Mutating an antibody Fv against Acinetobacter baumannii phosphoribosylanthranilate isomerase

The starting design was an antibody Fv that sat on phosphoribosylanthranilate isomerase from Acinetobacter baumannii through its heavy-chain loops. The structures and binding effects described here, however plausible, were computed rather than measured.

Target sequence, possibly one domain of the enzyme: VAAGADAIGFVFFPPSPRHVTVEQAQELAQVIPPYVQMVGLFVNASATEIQDVLDCVPLDVLQLHGDETPEQCQEIARHCKRRWYK

Starting design: VH: QVQLVQSGGGVVQPRRSLRLSCAASGFTFKLHIMHWVRQAPGKGLEWVAVIKPKGGKTYYADSVKGRFTVSRDNSKNTLYLQMNSLRAEDTSVYYCARRVFLPSSSGYSTRALDTWGQGTLVTVSS VL: QPVLTQPPSASGSPGQRVTISCSGSSSIFGNYHVNWYQQLPGTAPKLLIYSNNNRPSGVPDRFSGSKSGTSASLAISGLQSEDEAVYYCAASDSSSGGSVVFGGGTKLTVL

Folding the sequences together gives this model.
Amino acid sequence: VAAGADAIGFVFFPPSPRHVTVEQAQELAQVIPPYVQMVGLFVNASATEIQDVLDCVPLDVLQLHGDETPEQCQEIARHCKRRWYK
Amino acid sequence: QVQLVQSGGGVVQPRRSLRLSCAASGFTFKLHIMHWVRQAPGKGLEWVAVIKPKGGKTYYADSVKGRFTVSRDNSKNTLYLQMNSLRAEDTSVYYCARRVFLPSSSGYSTRALDTWGQGTLVTVSS
Amino acid sequence: QPVLTQPPSASGSPGQRVTISCSGSSSIFGNYHVNWYQQLPGTAPKLLIYSNNNRPSGVPDRFSGSKSGTSASLAISGLQSEDEAVYYCAASDSSSGGSVVFGGGTKLTVL
Repeated sequence: VAAGADAIGFVFFPPSPRHVTVEQAQELAQVIPPYVQMVGLFVNASATEIQDVLDCVPLDVLQLHGDETPEQCQEIARHCKRRWYK
Repeated sequence: QVQLVQSGGGVVQPRRSLRLSCAASGFTFKLHIMHWVRQAPGKGLEWVAVIKPKGGKTYYADSVKGRFTVSRDNSKNTLYLQMNSLRAEDTSVYYCARRVFLPSSSGYSTRALDTWGQGTLVTVSS
Repeated sequence: QPVLTQPPSASGSPGQRVTISCSGSSSIFGNYHVNWYQQLPGTAPKLLIYSNNNRPSGVPDRFSGSKSGTSASLAISGLQSEDEAVYYCAASDSSSGGSVVFGGGTKLTVL
């Protein structure tokens, strides 16, 4: 495997051509090495919607790529107990 | 809110069959791995079976393999355990449990059984 | 196959600190995280500690966990009468599709 690969991203935003369903993400996660960090990309999803994905896909980090306000991002981070970035 | 409600237990003679049910609410059942765990009277917890979200991949403890079948009906949010050829040593309280992924201090997600049903007693006696 | 070993019993007086050990093979403990479950009399088990040392919401901070080498420990400080329960350590066995290995359980008595 490529040296320097340390994260793989999954897009949970249906309008994106790179969108994955939760079921697809579960299947892909089975073949990802344990040292590789799994990042979930969300666009304007609620904390509850994100947590529903987190309960069944082993995502380590959130990418909050929408119009989320700083307050919304902080709320999501507290609720989901995950690191995040924009 | 997340809830697992069990039914289907009872007293049964050896070599007979019984089906346990576990009704789920408060979460998207079809996306979750589900487990069965049992506990003989006065004894510890023993893992029994696991079923993947799509229902086609199942795994069993050696003590029940070939006799028990775990299944799920995702349209009814219900998990089942079909127990055939029952033996006295199968006498236990049977629990269903939901597996989730949780954050850890290492920065990587881990897994745990976060929600358990109330338990269903199965007694196999002649 | 993998075995997690716990003492069958432990005891302490109210206010004291008690530890419960869990040991296993290096092949299991080196690669997997340990969870702890509490089972109060007559009830279903409850997740108490996950991933060696993390507490779910609602678990008091007097419960703590640790793992080192082939051993894990659950510590209960400020022991209270409601802590009387059976405590199980557990780990996942990836070789059998996500099965769970439980320790034998430790019955904690509050004197």

HC and LC mark the binder's heavy and light chains, each numbered sequentially; residues without either label belong to the target. In CDR-H1, HC Leu31 rested on Val22, Glu23 and Cys56, and HC His32 on Asp55 and Cys56. In CDR-H2, HC Lys54 formed a salt bridge with Glu27. In CDR-H3, HC Phe101 covered Cys56 through Pro58, HC Pro103 met Lys81 and Arg82, and HC Tyr108 and HC Ser109 lay against Asp60.

1. The HC p.Leu31Phe/p.Arg98Lys/p.Gly107Pro variant showed reduced predicted binding. An aromatic ring replaced the leucine beside Val22, a lysine replaced the arginine near Asp55, and proline restricted a flexible CDR-H3 position. The candidate could not be placed reliably, so the cause stayed open.

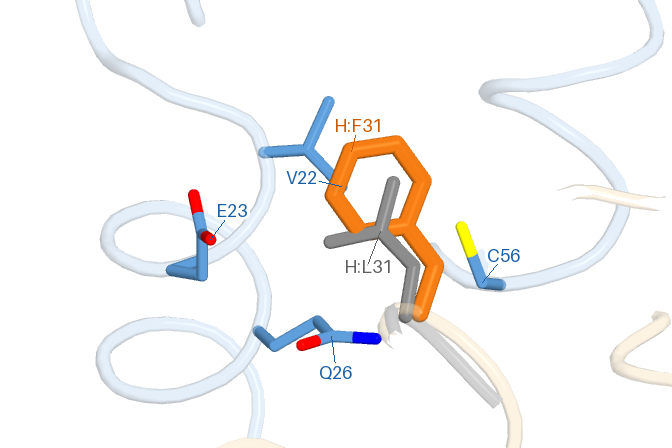
HC p.Leu31Phe overlaid on the earlier pose near Val22, Glu23, Gln26 and Cys56, with the old side chain gray, the new orange and target residues blue. Throughout, dashed lines are the polar contacts of just the one model drawn; the discussion ignores those that don't recur across predictions.

2. The takeaway for HC p.Phe101Leu/p.Leu102Asp was that modelled binding deteriorated. The phenylalanine had covered Cys56, Val57 and Pro58, while the original leucine only grazed Arg82. Losing aromatic surface may have mattered, but no dependable pose emerged to support that.

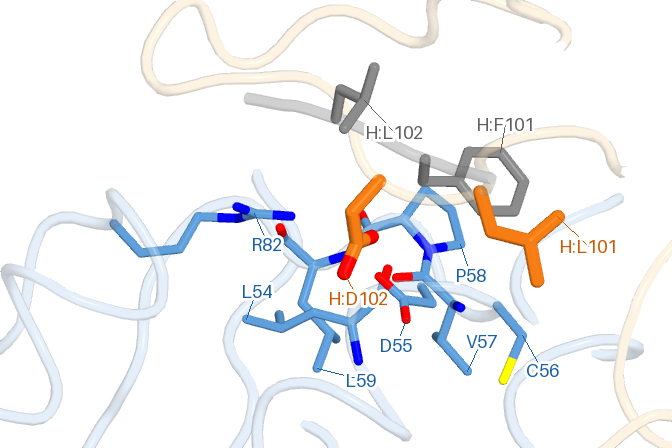
HC p.Phe101Leu/p.Leu102Asp overlaid on the earlier pose near Cys56, Pro58 and Arg82.

3. When HC p.Gly107Asp/p.Tyr108Leu and LC p.Ser57Gly entered the running best, predicted binding declined. The tyrosine had leaned on Tyr35 and hydrogen-bonded to its backbone. Leucine lacks both ring and hydroxyl, and the new aspartate may have repelled Asp60, though the new contacts were uncertain.

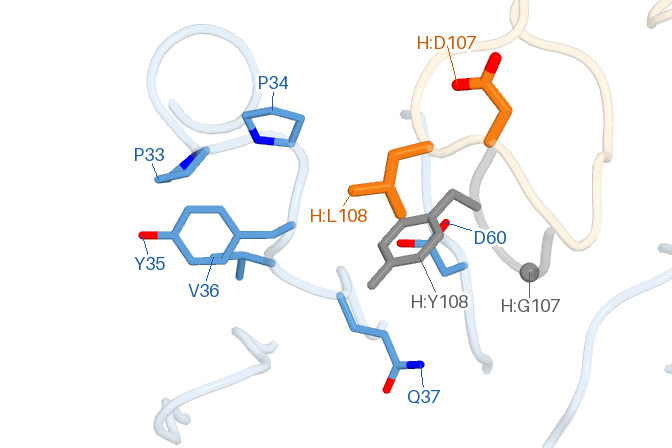
HC p.Gly107Asp/p.Tyr108Leu with Tyr35, Gln37 and Asp60.

4. The HC p.Leu31Arg/p.Phe101Trp variant showed improved predicted binding and became the running best. Arginine kept the packing on Val22 and Cys56 and the backbone bond to Gln26, while its charged tip paired with Glu23. The larger tryptophan kept the backbone pairing with Asp55 and extended its packing onto that residue. Either mutation could have supplied the gain.

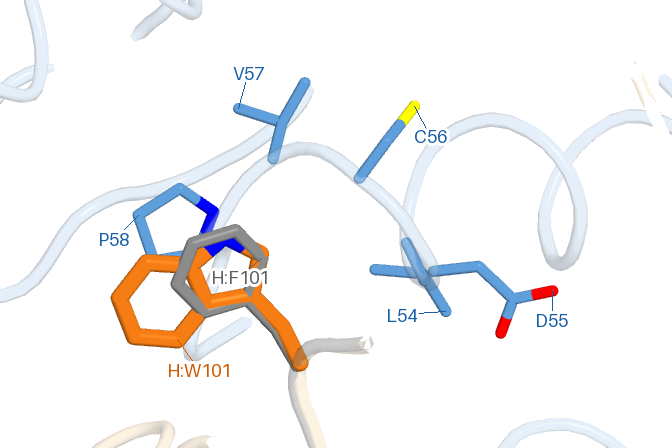
HC p.Phe101Trp with Leu54 through Pro58.

5. For HC p.Ser109Arg with LC p.Tyr50Phe/p.Asn54Ser, the takeaway was a steep fall in predicted binding. HC Ser109 had hydrogen-bonded to Asp60 and the Leu59 backbone. Arginine instead formed a salt bridge with Asp60 and reached the Pro33 backbone, but HC Tyr108 lost Tyr35 and HC Gly107 lost its bond to Gln37, suggesting that the extra bulk disturbed the loop. Neither LC position made steady contact.

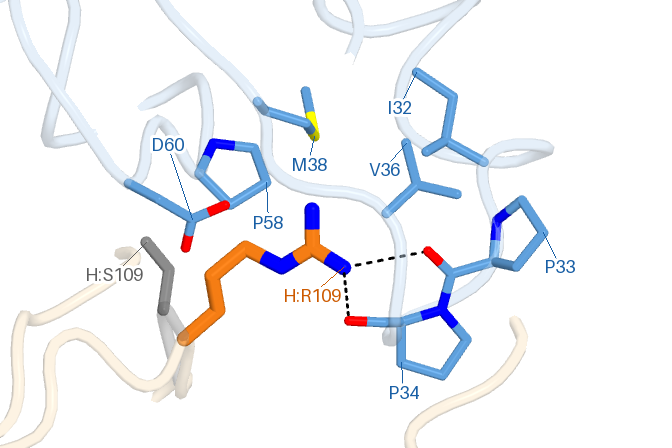
HC p.Ser109Arg with Pro33, Pro34, Met38, Pro58 and Asp60.

6. When HC p.Arg99Gln/p.Ser109Arg and LC p.Tyr50Phe were introduced, modelled binding held about steady, and the running best stayed. HC Arg109 traded serine's hydrogen bonds for an Asp60 salt bridge and a bond to the Val36 backbone. HC Gln99, like its predecessor, only brushed Asp55, and LC Phe50 just reached Lys81.

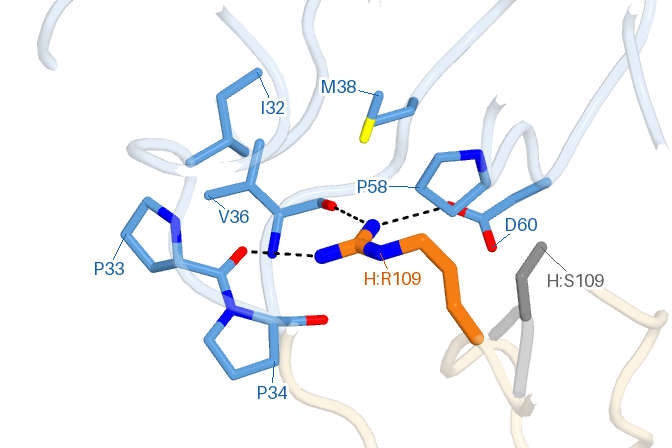
HC p.Ser109Arg with Val36, Met38, Pro58 and Asp60.

7. The variant with HC p.Ser109Arg and LC p.Asn54Ser showed reduced predicted binding. Arginine again engaged Val36 and Asp60, but the neighbouring bonds to Tyr35 and Gln37 disappeared, as in candidate 5. The salt bridge apparently did not repay those losses.

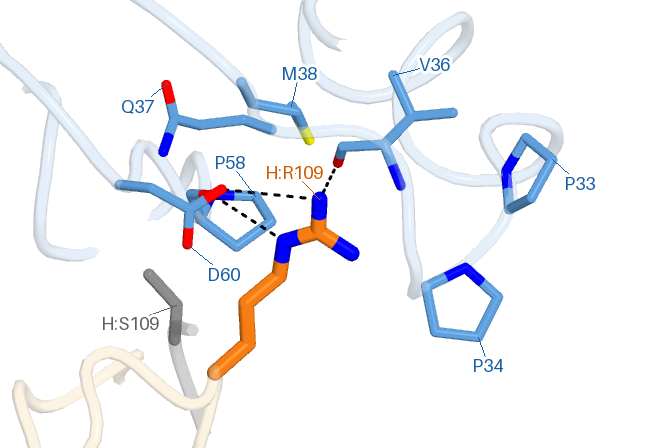
HC p.Ser109Arg with Val36, Gln37, Pro58 and Asp60.

8. The takeaway for HC p.Leu102Tyr/p.Ser109Tyr with LC p.Ser57Arg was that computed binding deteriorated sharply. No reliable pose was found. Tyrosine may have crowded serine's site beside Pro58 and Asp60, and the LC arginine may have repelled nearby Lys81.

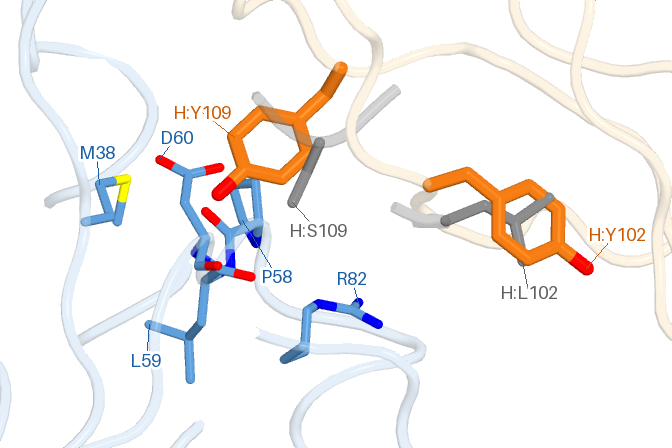
HC p.Leu102Tyr/p.Ser109Tyr overlaid on the earlier pose near Pro58, Asp60 and Arg82.

9. When HC p.Arg31Phe/p.Lys54Asn/p.Val100Leu went in, predicted binding declined steeply. These mutations removed two positive charges near the helix carrying Glu23 and Glu27, and enlarged a residue resting on Asp55. Losing the Glu23 salt bridge was a plausible cause, although the new arrangement was unresolved.

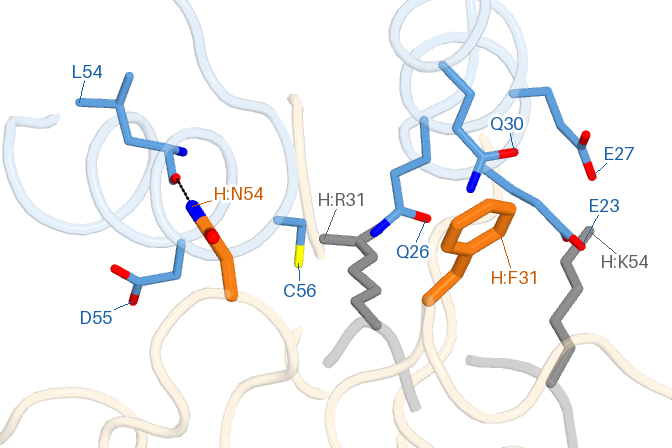
HC p.Arg31Phe/p.Lys54Asn with Glu23, Gln26, Glu27 and Cys56.

10. The variant with HC p.Ser109Arg and LC p.Tyr50Phe showed greatly reduced predicted binding and no trustworthy pose. It differed from candidate 6 only in lacking HC p.Arg99Gln. That mutation therefore seemed to have cushioned this pair, which its faint contact with Asp55 did not explain.

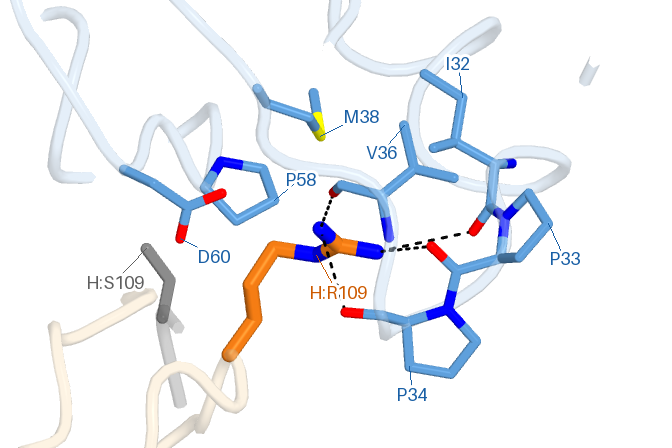
HC p.Ser109Arg with Pro34, Met38, Pro58 and Asp60.

11. For HC p.Pro103Ser/p.Tyr108Leu/p.Ser109Pro, the takeaway was much weaker modelled binding. The original residues had contacted Arg82, Tyr35 and Asp60, respectively. Proline has neither serine's hydroxyl nor a backbone NH, so hydrogen bonds were probably lost, but the candidate could not be placed with confidence.

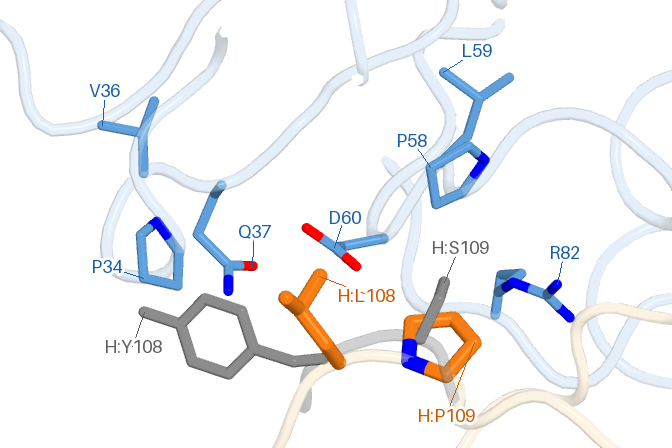
HC p.Tyr108Leu/p.Ser109Pro overlaid on the earlier pose near Gln37, Leu59 and Asp60.

12. When HC p.Ser109Arg and LC p.Asp93Gly entered the running best, predicted binding dropped sharply. The serine that bonded to Leu59 and Asp60 was again gone, while LC Asp93 in CDR-L3 had made no lasting target contact. Without a credible pose, the two effects could not be separated.

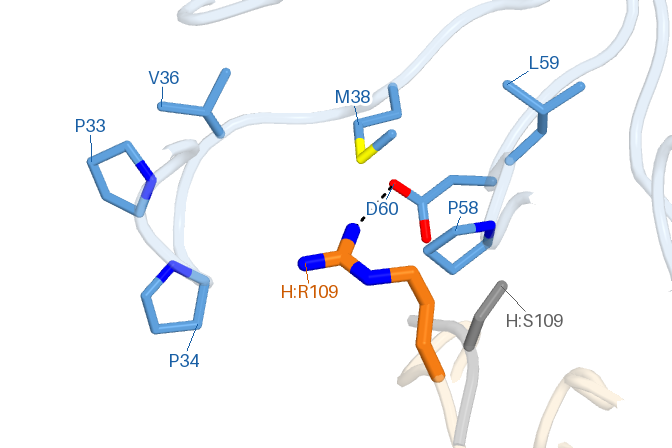
HC p.Ser109Arg with Pro58, Leu59 and Asp60.

13. The variant with HC p.Arg31Ser and LC p.Ser57Arg showed far lower predicted binding. Serine offered neither a charge for Glu23 nor a long stem for Val22 and Cys56. The pose was uncertain, however, and the LC mutation near Lys81, shared with candidate 8, could also have contributed.

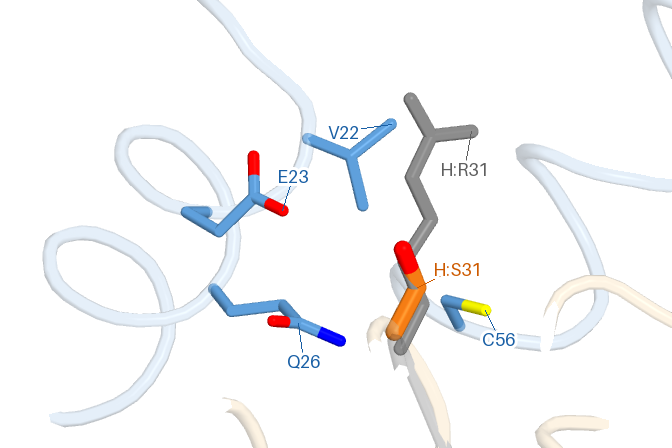
HC p.Arg31Ser with Val22, Glu23, Gln26 and Cys56.

14. The takeaway for HC p.Ser109Arg/p.Arg111Tyr with LC p.Asn54Ser was that predicted binding improved, and all three were carried forward. This time HC Arg109 bonded to the backbones of Ala29 and Ile32 and lay against Pro34 and Pro58, while HC Ser104 picked up Asp60. HC Trp101 gained bonds to Cys56 and Arg82 but stopped packing against Asp55, and the loop's bonds to Tyr35 and Gln37 were lost. Only HC p.Arg111Tyr separated this candidate from candidate 7. That position had no steady target contact before or after, so it probably acted through the loop's shape or charge.

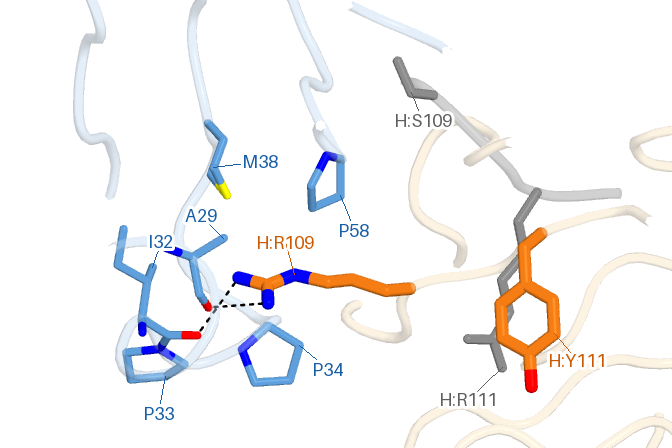
HC p.Ser109Arg/p.Arg111Tyr with Ala29, Ile32, Pro34 and Pro58, the old binder overlaid on the new pose.

15. When HC p.Pro53Leu/p.Arg109Ser/p.Asp114Gly was introduced, computed binding declined heavily, leaving no dependable pose. Serine was presumably too short to reach Ala29 and Ile32. HC Pro53 had only grazed Gln26 and HC Asp114 had no stable contact, but either might have supported its loop.

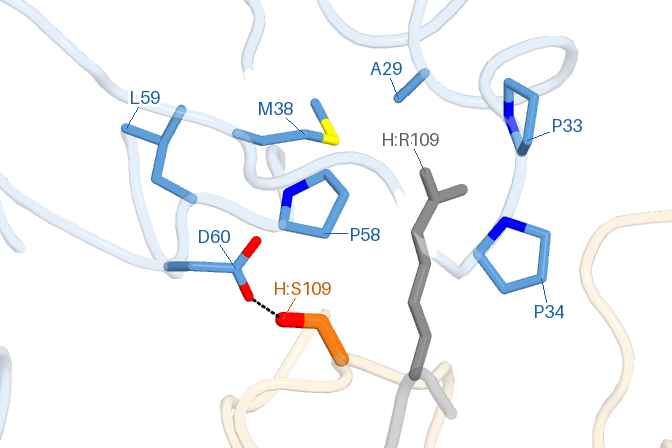
HC p.Arg109Ser with Ala29, Pro34, Pro58 and Asp60.

16. The variant with HC p.Lys57Asp/p.Gly107Asn and LC p.Tyr50Phe showed improved predicted binding and became the running best. Without its hydroxyl, the LC framework ring settled against Lys81, which it had only brushed before. The HC positions stayed marginal, one near Gln30 and the other near Pro34 and Tyr35. Credit remained uncertain, especially as the same LC mutation had left candidate 5 worse off than candidate 7.

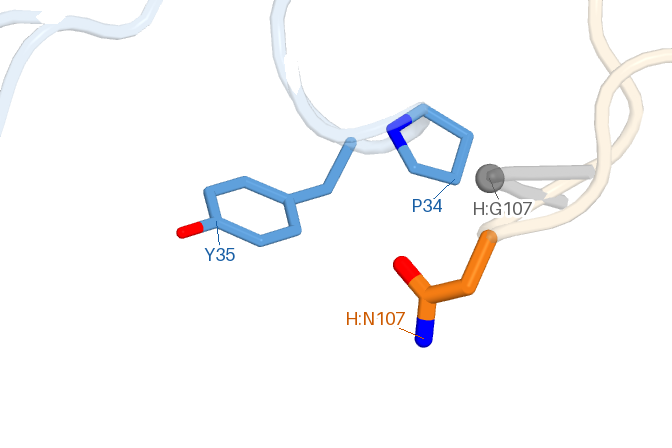
HC p.Gly107Asn with Pro34 and Tyr35.

17. For HC p.Trp101Phe/p.Asn107Ser, the takeaway was a large loss of modelled binding. Phenylalanine kept the packing and the Asp55 backbone pairing, but lost the bonds to Arg82 and the Cys56 backbone, the latter plausibly for want of the indole NH. The salt bridge from HC Arg98 to Asp55 and the backbone bond from HC Ser104 to Asp60 also went. The new serine merely skimmed Pro34.

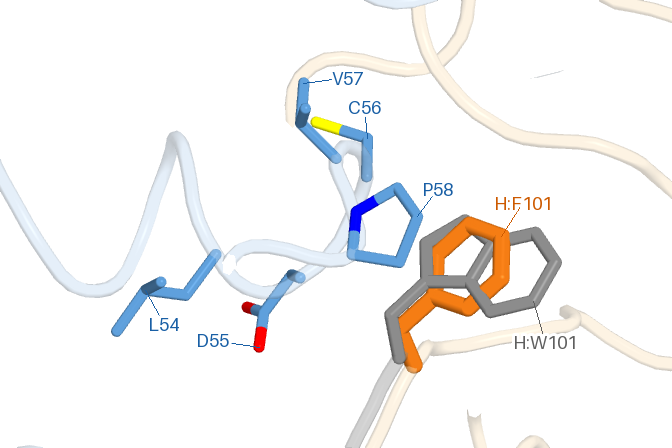
HC p.Trp101Phe with Leu54 through Pro58.

18. When HC p.Pro53Leu/p.Arg109Tyr entered the running best, predicted binding fell steeply. Arginine had bonded to the backbones of Ala29, Ile32 and Pro33, a role that tyrosine's lone hydroxyl could hardly fill. The pose shifted, tyrosine landed on His19, and HC Arg31 lost its packing against Glu23. HC Leu53 made only glancing contacts but may have shared the blame, as in candidate 15.

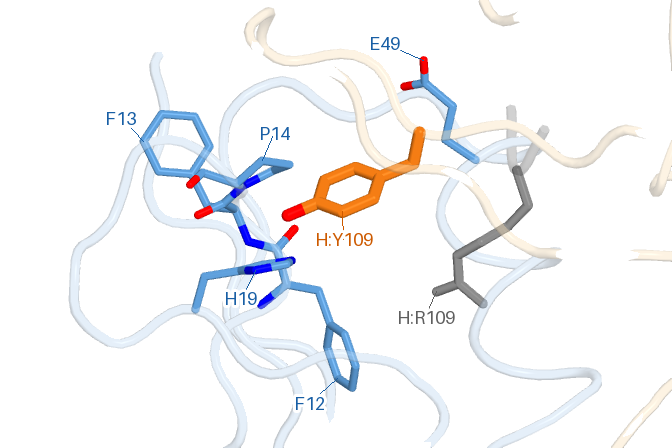
HC p.Arg109Tyr with Phe12, Phe13, Pro14 and His19, the old binder overlaid on the new pose.

Candidate 16 was the overall best, with a confidently modelled interface and far better predicted binding than the start. It carried HC p.Leu31Arg/p.Lys57Asp/p.Phe101Trp/p.Gly107Asn/p.Ser109Arg/p.Arg111Tyr and LC p.Tyr50Phe/p.Asn54Ser.

Final design: VH: QVQLVQSGGGVVQPRRSLRLSCAASGFTFKRHIMHWVRQAPGKGLEWVAVIKPKGGDTYYADSVKGRFTVSRDNSKNTLYLQMNSLRAEDTSVYYCARRVWLPSSSNYRTYALDTWGQGTLVTVSS VL: QPVLTQPPSASGSPGQRVTISCSGSSSIFGNYHVNWYQQLPGTAPKLLIFSNNSRPSGVPDRFSGSKSGTSASLAISGLQSEDEAVYYCAASDSSSGGSVVFGGGTKLTVL

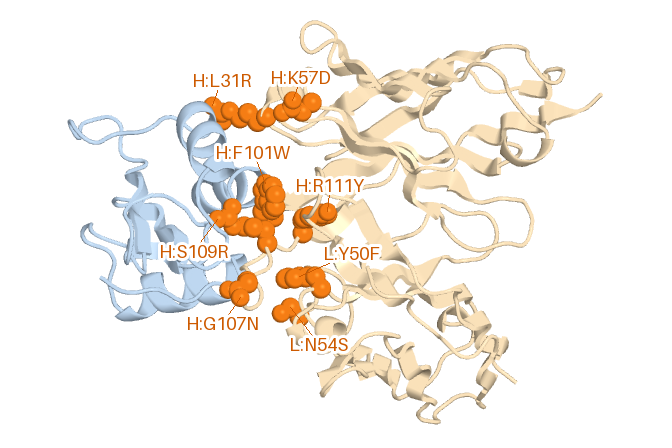
The final complex, with the target pale blue, the binder pale orange and side chains that differ from the start as orange spheres.

Against this target, the predictions favored side chains that both packed and made polar bonds: arginine at HC 31 for Val22 and Glu23, tryptophan at HC 101 for Asp55 through Pro58, and arginine at HC 109 for the backbone carbonyls of Ala29, Ile32 and Pro33. That last arginine came with a gain only alongside HC Tyr111. Around these, the favored interface used positive charges at HC 54 and HC 98 for Glu27 and Asp55, and a small polar HC Ser104 for Asp60. Further packing came from HC His32 and HC Val100 on Asp55, HC Pro103 on Arg82, and LC Phe50 on Lys81.

The predictions disfavored candidates with phenylalanine or serine at HC 31, smaller side chains at HC 101, tyrosine or proline at HC 109, leucine at HC 53 or HC 108, or arginine at LC 57. Each came with other mutations, so these were cautions about combinations. Above all, the predictions favored judging CDR-H3 as a whole, since even a residue with no steady target contact changed what its neighbours could reach.